# Substitutions in a nanobody against a bacterial PIN domain-containing protein

The target is a bacterial PIN domain-containing protein: MKRYLLDTHLIYWWMTADTRLGKATQEIIEQSEIVVSAASIWEMVLKNARGKLPLPPGTITEQFEAQDFVLLPILPRHIEAVRSLACAHADPFDRLLIAQSQDERLTLLTRDAAMLELRLDGVVKG

The starting nanobody, numbered sequentially along its chain, is: QVQLVESGGGSVQAGGSLRLSCAASGRGSKFYTMAWFRQAPGKERENVAVIDYNGDITYYAESVKGRFTISRDNAKNTVYLQMNSLKPEDTAVYYCAAGFFYPLNPTSPSGYAYWGQGTQVTVSS

Structure prediction before any mutation:
């Protein structure tokens, strides 16, 4: 069974039943072991606090756990690994997700063209 | 592989009762929010009732308050709609809907990613 780390956009579209997720990606998520990083949760909470991103009521981490998604904490080794990334991607949340995916040997699923253009092993289109 | 299957529909005379069931199955089918919608011929699909995982938050359309009760059995992964004092205007196809999160707009069909095929309820005068 494949283990995927989802980027924040895919997580949000899954959370909100957004049709932009698409049927193919929805099926991948349903059939796979899904990891959600605390970095993505933090990014969503930050955008919500600034009025940029509505979030469902209640404790969203509990709702992920009810689906048997694995919540991945941010560890100091993940942060140190960002220093060693050879890619020029500027977004700090994306850089942390890439570092976490490499450290935890997860496949990072994303639709972000900028991330895909990096052509990194283990970063695949979703 | 996630499937929602409704049952319990049928024909009944006005004043009667029916109990609808919707069983969820498949990997990852622990839905946080479940809902019933209905669609009468020539009308738009409308929300009937919504329930969260613990039953702490419920919603009912004004036209069914006091007559319909939504409930769920998480051990059986099933949501129910008890429909009492049925009226001819309750005639519709009833759909089960589910989401992994409580939707931003729980009465909108767009808030739910998973749907059953529907069960017909017919209430005759």
């Amino acid at each position: 069974m494949k283990r995927y780390l989802l980027d924040t956009h895919l997580i949000y579209w899954w959370m909100t039943a957004d049709t932009r997720l698409g049927k193919a990606t929805q099926e991948i998520i349903e059939q796979s072991e899904i990891v959600v990083s605390a970095a993505s949760i933090w990014e969503m909470v930050l955008k919500n606090a600034r009025g940029k991103l509505p979030l469902p009521p209640g404790t969203i981490t509990e709702q992920f756990e009810a689906q048997d998604f694995v919540l991945l904490p941010i560890l100091p080794r993940h942060i140190e690994a960002v220093r060693s990334l050879a890619c020029a991607h500027a977004d700090p949340f994306d850089r942390l997700l890439i570092a976490q995916s490499q450290d935890e040997r997860l496949t990072l699923l994303t639709r972000d063209a900028a991330m895909l253009e990096l052509r990194l092993d283990g970063v695949v289109k979703g | 592989q996630v499937q929602l299957v409704e049952s319990g529909g049928g024909s009944v005379q006005a004043g009667g009762s029916l109990r609808l069931s919707c069983a969820a199955s498949g990997r990852g089918s622990k839905f946080y929010t479940m809902a019933w919608f209905r669609q009468a011929p020539g009308k738009e699909r409308e929300n009937v009732a919504v329930i969260d995982y613990n039953g702490d938050i419920t919603y009912y359309a004004e036209s069914v308050k006091g007559r319909f009760t939504i409930s769920r059995d998480n051990a059986k992964n099933t949501v129910y709609l008890q429909m009492n004092s049925l009226k001819p205007e309750d005639t519709a196809v009833y759909y089960c809907a589910a989401g992994f999160f409580y939707p931003l707009n729980p009465t909108s069909p767009s808030g739910y990613a998973y749907w059953g095929q529907g069960t017909q309820v017919t209430v005759s005068s």

All structures and binding changes here are computed predictions, not laboratory measurements.

## Candidate 1: p.Tyr102Phe

When p.Tyr102Phe is applied, predicted binding stays about the same. The substitution removes a hydroxyl from an aromatic ring in the binder's CDR3 loop. Neither version settles into a reliable position on the target, so there are no contacts to compare. The starting sequence remains the working design.

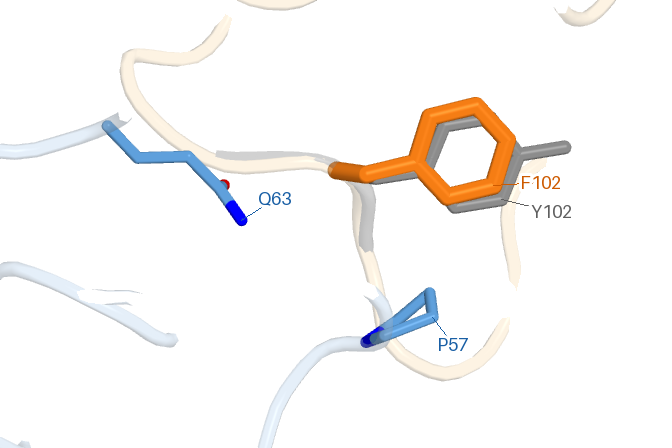
Close-up of p.Tyr102Phe with target Pro57 and Gln63, showing the old side chain in gray, the new one in orange and target residues in blue. Each close-up shows one of several predicted models, with close polar atoms joined by dashes; the text goes by what most predictions agree on, which may be fewer bonds.

## Candidate 2: p.Phe100Arg

The predicted outcome of p.Phe100Arg is no real change in binding. A flexible, positively charged side chain replaces a hydrophobic ring in CDR3, but the binder's placement stays uncertain. The substitution is set aside.

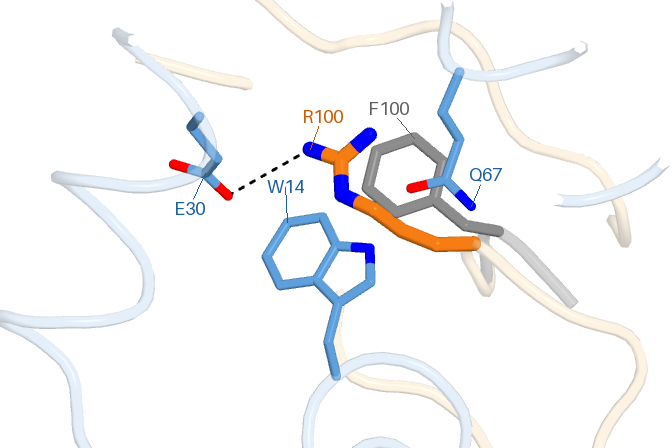
Close-up of p.Phe100Arg with target Trp14, Glu30 and Gln67.

## Candidate 3: p.Phe101Thr

The p.Phe101Thr form of the binder is predicted to grip the target less tightly. Threonine offers much less hydrophobic surface than phenylalanine, which may matter at this CDR3 position, although neither form docks dependably enough to show why. Phe101 stays.

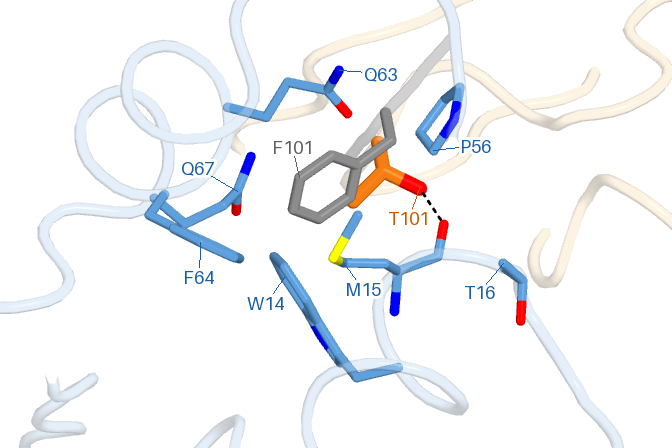
Close-up of p.Phe101Thr with target residues including Trp14, Met15 and Phe64.

## Candidate 4: p.Tyr112His

For p.Tyr112His, the model expects binding to hold roughly steady. A smaller, more polar ring near the end of CDR3 leaves the binding arrangement unresolved, and the working design keeps its tyrosine.

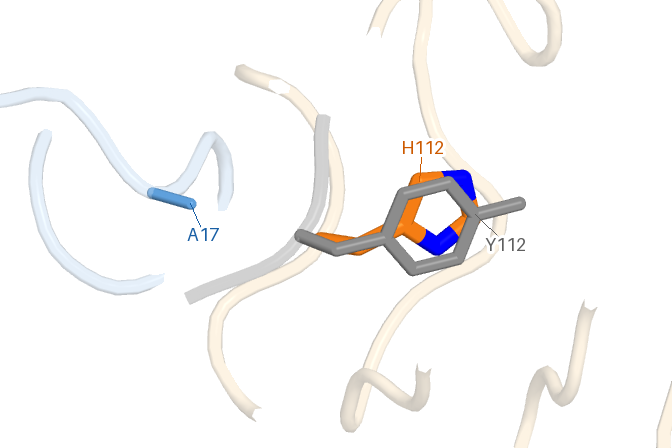
Close-up of p.Tyr112His with target Ala17.

## Candidate 5: p.Arg27Lys

Relative to the working design, p.Arg27Lys barely alters the predicted association. This CDR1 substitution preserves the positive charge while exchanging a guanidinium group for an amine. No trustworthy interface emerges, and Arg27 is retained.

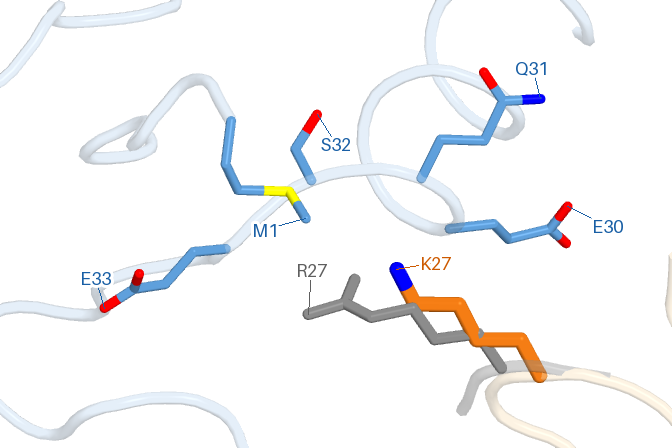
Close-up of p.Arg27Lys with target residues including Glu30, Gln31 and Glu33.

## Candidate 6: p.Tyr53Arg

When p.Tyr53Arg is applied, binding is expected to strengthen. The binder now takes up a definite position, yet the new arginine in CDR2 has no consistent partner on the target. A longer-range attraction to acidic residues is conceivable, but direct contacts do not explain the gain. This candidate becomes the working design.

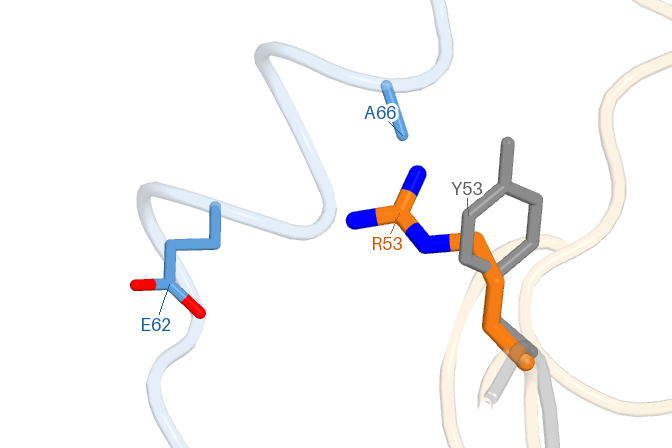
Close-up of p.Tyr53Arg with target Glu62 and Ala66.

## Candidate 7: p.Tyr102Ala

The predicted outcome of p.Tyr102Ala is a large gain in binding. Binder Tyr102 rests against target Pro57 and hydrogen bonds through its backbone to target Gln63. Alanine gives up that ring packing but keeps the backbone bond. Elsewhere, binder Lys30 now lies against target Gln67 and forms a salt bridge with target Asp68, while binder Tyr114 gains a hydrogen bond to target Gln26.

One plausible reading is that the bulky ring prevents the rest of the binder from seating well. That would fit the neutral result with the similarly large phenylalanine, although that comparison lacks a settled interface. Ala102 joins Arg53 in the working design.

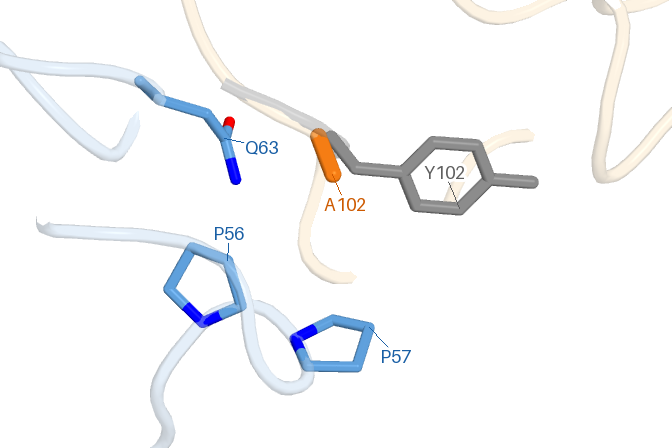
Close-up of p.Tyr102Ala with target Pro56, Pro57 and Gln63.

## Candidate 8: p.Phe101Tyr

The p.Phe101Tyr form is predicted to hold the target far less tightly. Binder Phe101 nestles among target Trp14, Met15, Gln63, Phe64 and Gln67, all on helices. With tyrosine, the model can no longer place the binder with confidence.

This largely hydrophobic site probably has neither room nor a suitable partner for the added hydroxyl. Together with the threonine result, this suggests a need for a large, nonpolar side chain. The substitution is dropped.

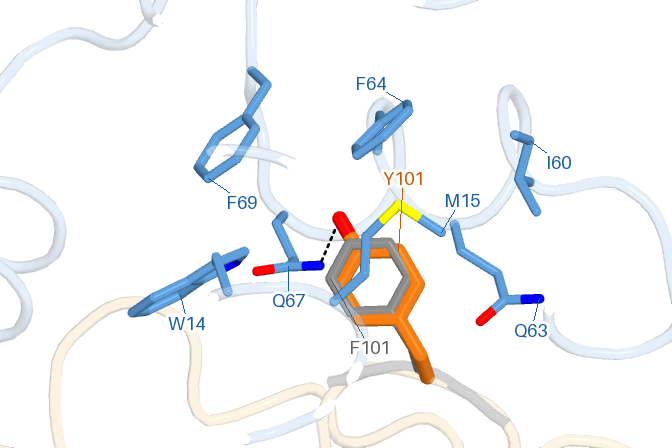
Close-up of p.Phe101Tyr with target residues including Trp14, Met15, Phe64 and Phe69.

## Candidate 9: p.Phe100Gly

For p.Phe100Gly, the model expects binding to fall sharply. Binder Phe100 presses against target Trp14 and Gln67, whereas glycine only grazes target Trp14, Met15 and Ala17. The whole binder shifts. Its Lys30 loses the salt bridge to target Asp68, and both its Lys30 and Phe101 lose their packing against target Gln67.

New contacts, including binder Arg27 with target Met1 and binder Phe101 with target Pro56, do not compensate. The ring at position 100 seems to brace the surrounding interface, and it is kept.

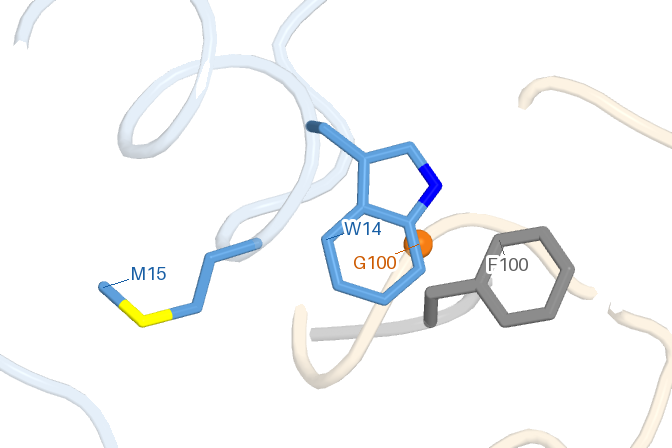
Close-up of p.Phe100Gly with target Trp14 and Met15, with the old binder laid onto the new pose.

## Candidate 10: p.Tyr114Phe

Relative to the working design, p.Tyr114Phe greatly weakens the predicted association. Binder Tyr114, at the end of CDR3, hydrogen bonds to target Gln26 and Glu30. Phenylalanine can lean against that glutamate but has no hydroxyl to bond with. Losing these polar interactions is the likely cost, so tyrosine stays.

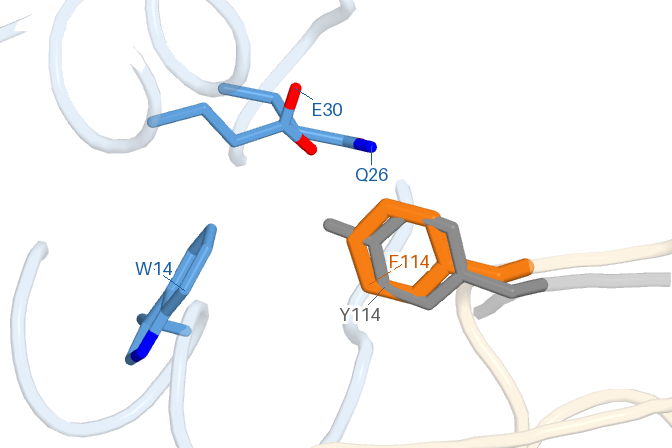
Close-up of p.Tyr114Phe with target Trp14, Gln26 and Glu30.

## Candidate 11: p.Phe100Leu

When p.Phe100Leu is applied, binding should weaken considerably. Leucine reaches the same target residues as phenylalanine, Trp14 and Gln67. However, binder Lys30 trades its packing against target Gln67 for a backbone hydrogen bond, and binder Tyr114 loses its bond to target Gln26.

Hydrophobicity alone appears insufficient here. A flat ring may fit against the target's tryptophan in a way that a branched side chain cannot. The working design is unchanged.

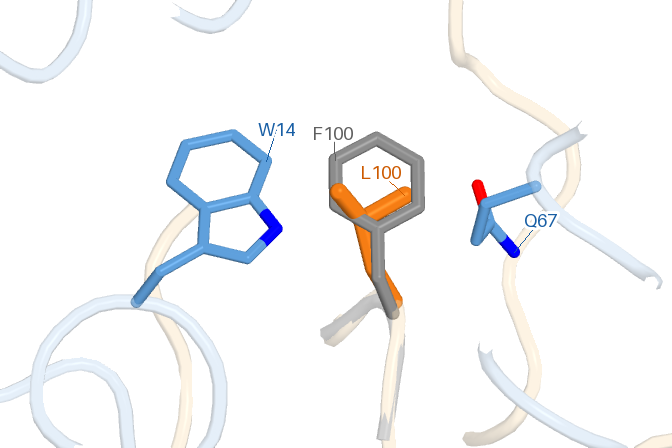
Close-up of p.Phe100Leu with target Trp14 and Gln67.

## Candidate 12: p.Gly99Ile

The predicted outcome of p.Gly99Ile is a gain in binding. Binder Gly99, near the start of CDR3, makes no lasting contact, while isoleucine reaches Ala17 in a target loop. Binder Tyr114 also gains packing against target Gln26.

The new side chain probably covers nonpolar surface that glycine leaves unused, and its branching may stiffen CDR3. The working design now carries Arg53, Ile99 and Ala102.

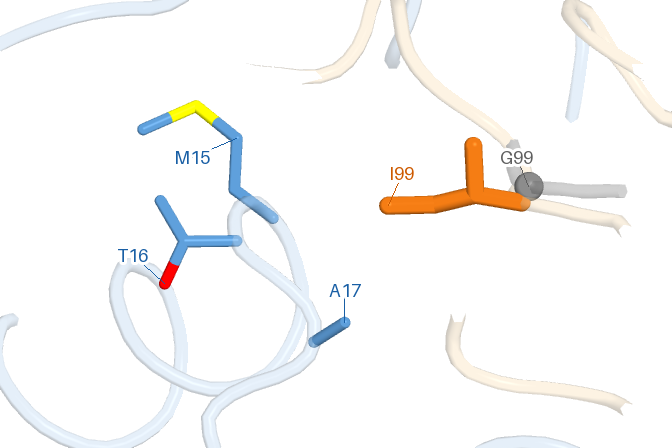
Close-up of p.Gly99Ile with target Met15, Thr16 and Ala17.

## Candidate 13: p.Phe100Leu alongside Ile99

The p.Phe100Leu form of this working design is predicted to grip the target much less tightly. Leucine again touches target Trp14 and Gln67, adding a backbone hydrogen bond to the latter. Binder Lys30 gains a similar bond and binder Arg27 reaches target Met1, but binder Phe101 loses contact with target Gln67.

The neighboring isoleucine does not make leucine an adequate replacement, which supports a preference for the ring's shape. Phe100 remains.

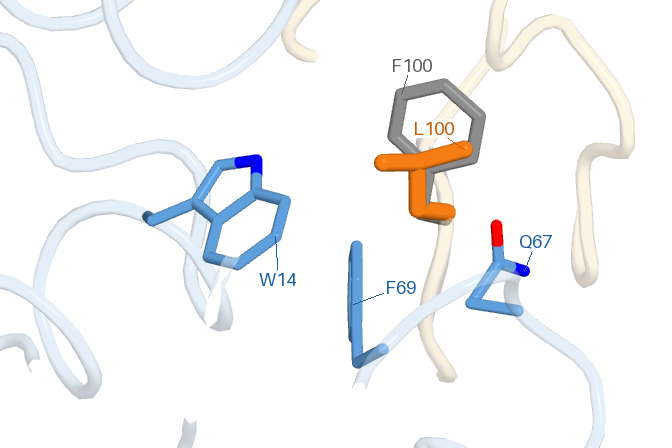
Close-up of p.Phe100Leu with target Trp14, Gln67 and Phe69.

## Candidate 14: p.Phe100Arg alongside Arg53, Ile99 and Ala102

For p.Phe100Arg, the model expects binding to drop steeply. Arginine preserves the contacts with target Trp14 and Gln67, forms a salt bridge with target Glu30, and hydrogen bonds to that glutamine through both backbone and side chain. Binder Lys30 also gains a backbone bond to target Gln67, while binder Tyr114 loses its packing against target Gln26.

The added contacts do not account for the loss, though the cost of partly burying a charge might. The substitution is not kept. Its neutral result in the starting sequence probably reflects the lack of a settled interface to disrupt.

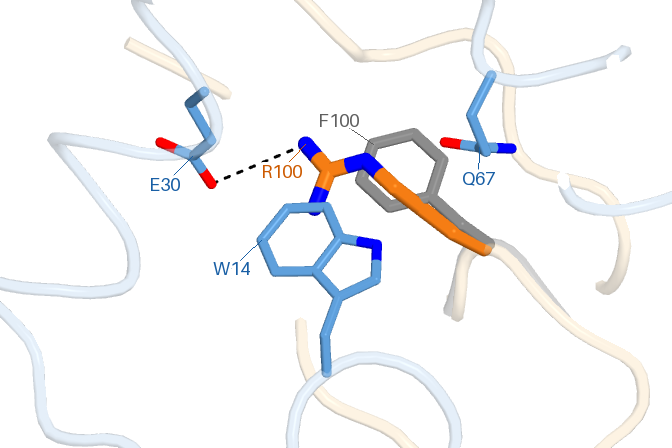
Close-up of p.Phe100Arg with target Trp14, Glu30 and Gln67.

## Candidate 15: p.Tyr114Phe alongside Ile99

Relative to the working design, p.Tyr114Phe weakens the predicted association. In this background, binder Tyr114 lies against target Gln26 and Glu30 and hydrogen bonds to the glutamate. Phenylalanine keeps the packing and also reaches target Trp14, but loses the bond.

The penalty is milder than before, perhaps because tyrosine now relies more on packing, which phenylalanine can reproduce. Tyr114 is retained.

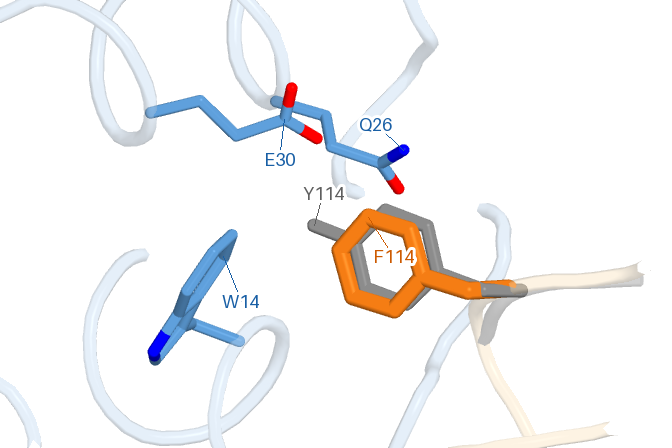
Close-up of p.Tyr114Phe with target Trp14, Gln26 and Glu30.

## Candidate 16: p.Pro103Glu

When p.Pro103Glu is applied, binding is expected to weaken greatly. Either residue at this CDR3 position only brushes target Pro57. The differences lie next door, where binder Leu104 loses contact with target Thr16 and binder Phe101 gains contact with target Pro56.

Proline restricts the backbone, so it may hold its hydrophobic neighbors in place. The new negative charge could also contribute, and this candidate cannot separate the two effects. Pro103 stays.

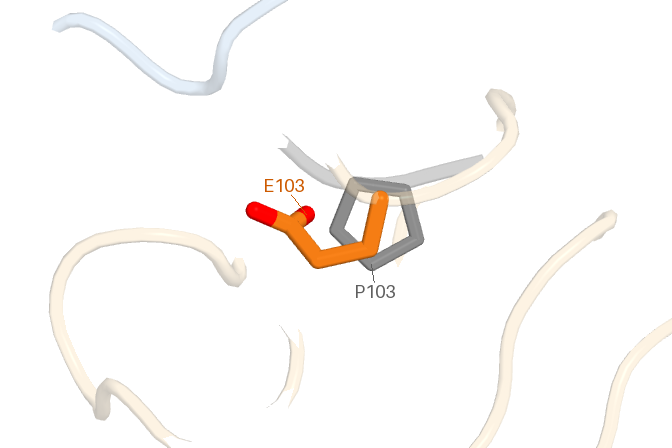
Close-up of p.Pro103Glu, with no target residue near enough to be drawn.

## Candidate 17: p.Tyr114Trp

The predicted outcome of p.Tyr114Trp is a loss of binding. Like tyrosine, tryptophan sits against target Gln26 and Glu30 and hydrogen bonds to the glutamate. It also touches target Trp14, and binder Arg27 gains a hydrogen bond to the backbone of target Ile29.

These contacts offer no clear reason for the decline. Since phenylalanine also does worse, the site may favor tyrosine's particular combination of size and hydrogen bond geometry. The substitution is not adopted.

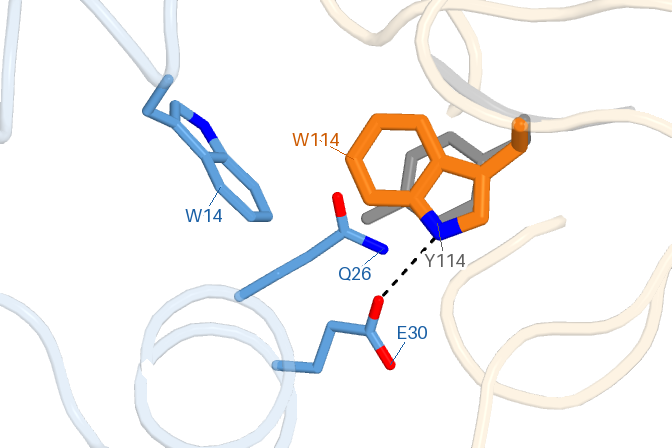
Close-up of p.Tyr114Trp with target Trp14, Gln26 and Glu30.

## The resulting design

The best design overall is candidate 12, which combines p.Tyr53Arg, p.Gly99Ile and p.Tyr102Ala. It has a confidently modelled interface and is predicted to bind far better than the starting nanobody.

Its sequence is: QVQLVESGGGSVQAGGSLRLSCAASGRGSKFYTMAWFRQAPGKERENVAVIDRNGDITYYAESVKGRFTISRDNAKNTVYLQMNSLKPEDTAVYYCAAIFFAPLNPTSPSGYAYWGQGTQVTVSS

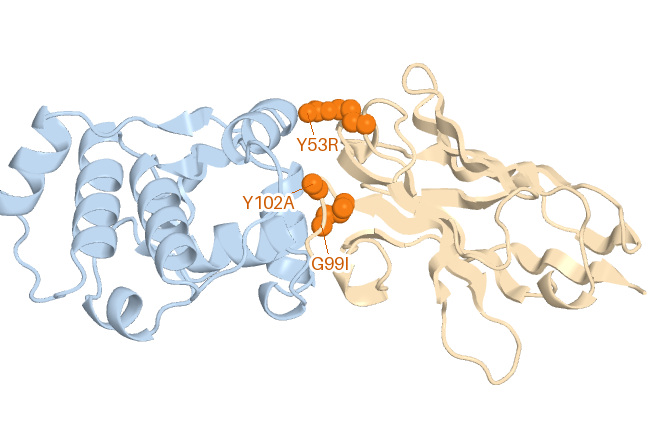
The whole final complex, with the target in pale blue, the binder in pale orange and side chains that differ from the start as orange spheres.

## What this target wants from a binder

The predictions favor a hydrophobic CDR3 with phenylalanine at both 100 and 101. Binder Phe100 meets target Trp14 and Gln67, while binder Phe101 fills the site around target Trp14, Met15 and Phe64. Beside them, the favored binder residues are a branched, nonpolar Ile99 against target Ala17, a small Ala102 whose backbone bonds to target Gln63, and Pro103, which probably shapes the loop. Binder Leu104 covers target Thr16 and the loop from Pro54 to Pro56, although no alternative is tested there.

Polar contacts border this core. Binder Tyr114 supplies packing against target Gln26 and a hydrogen bond to target Glu30. In CDR1, binder Arg27 touches that same glutamate, and binder Lys30 pairs with target Asp68. Binder Arg53 is favored over tyrosine for reasons the contacts leave open.

The predictions argue against glycine, leucine or arginine at binder position 100, hydroxyl-bearing side chains at 101, a bulky ring at 102, glutamate at 103, and phenylalanine or tryptophan at 114. At this modelled interface, a well-fitting side chain appears to matter more than added contacts.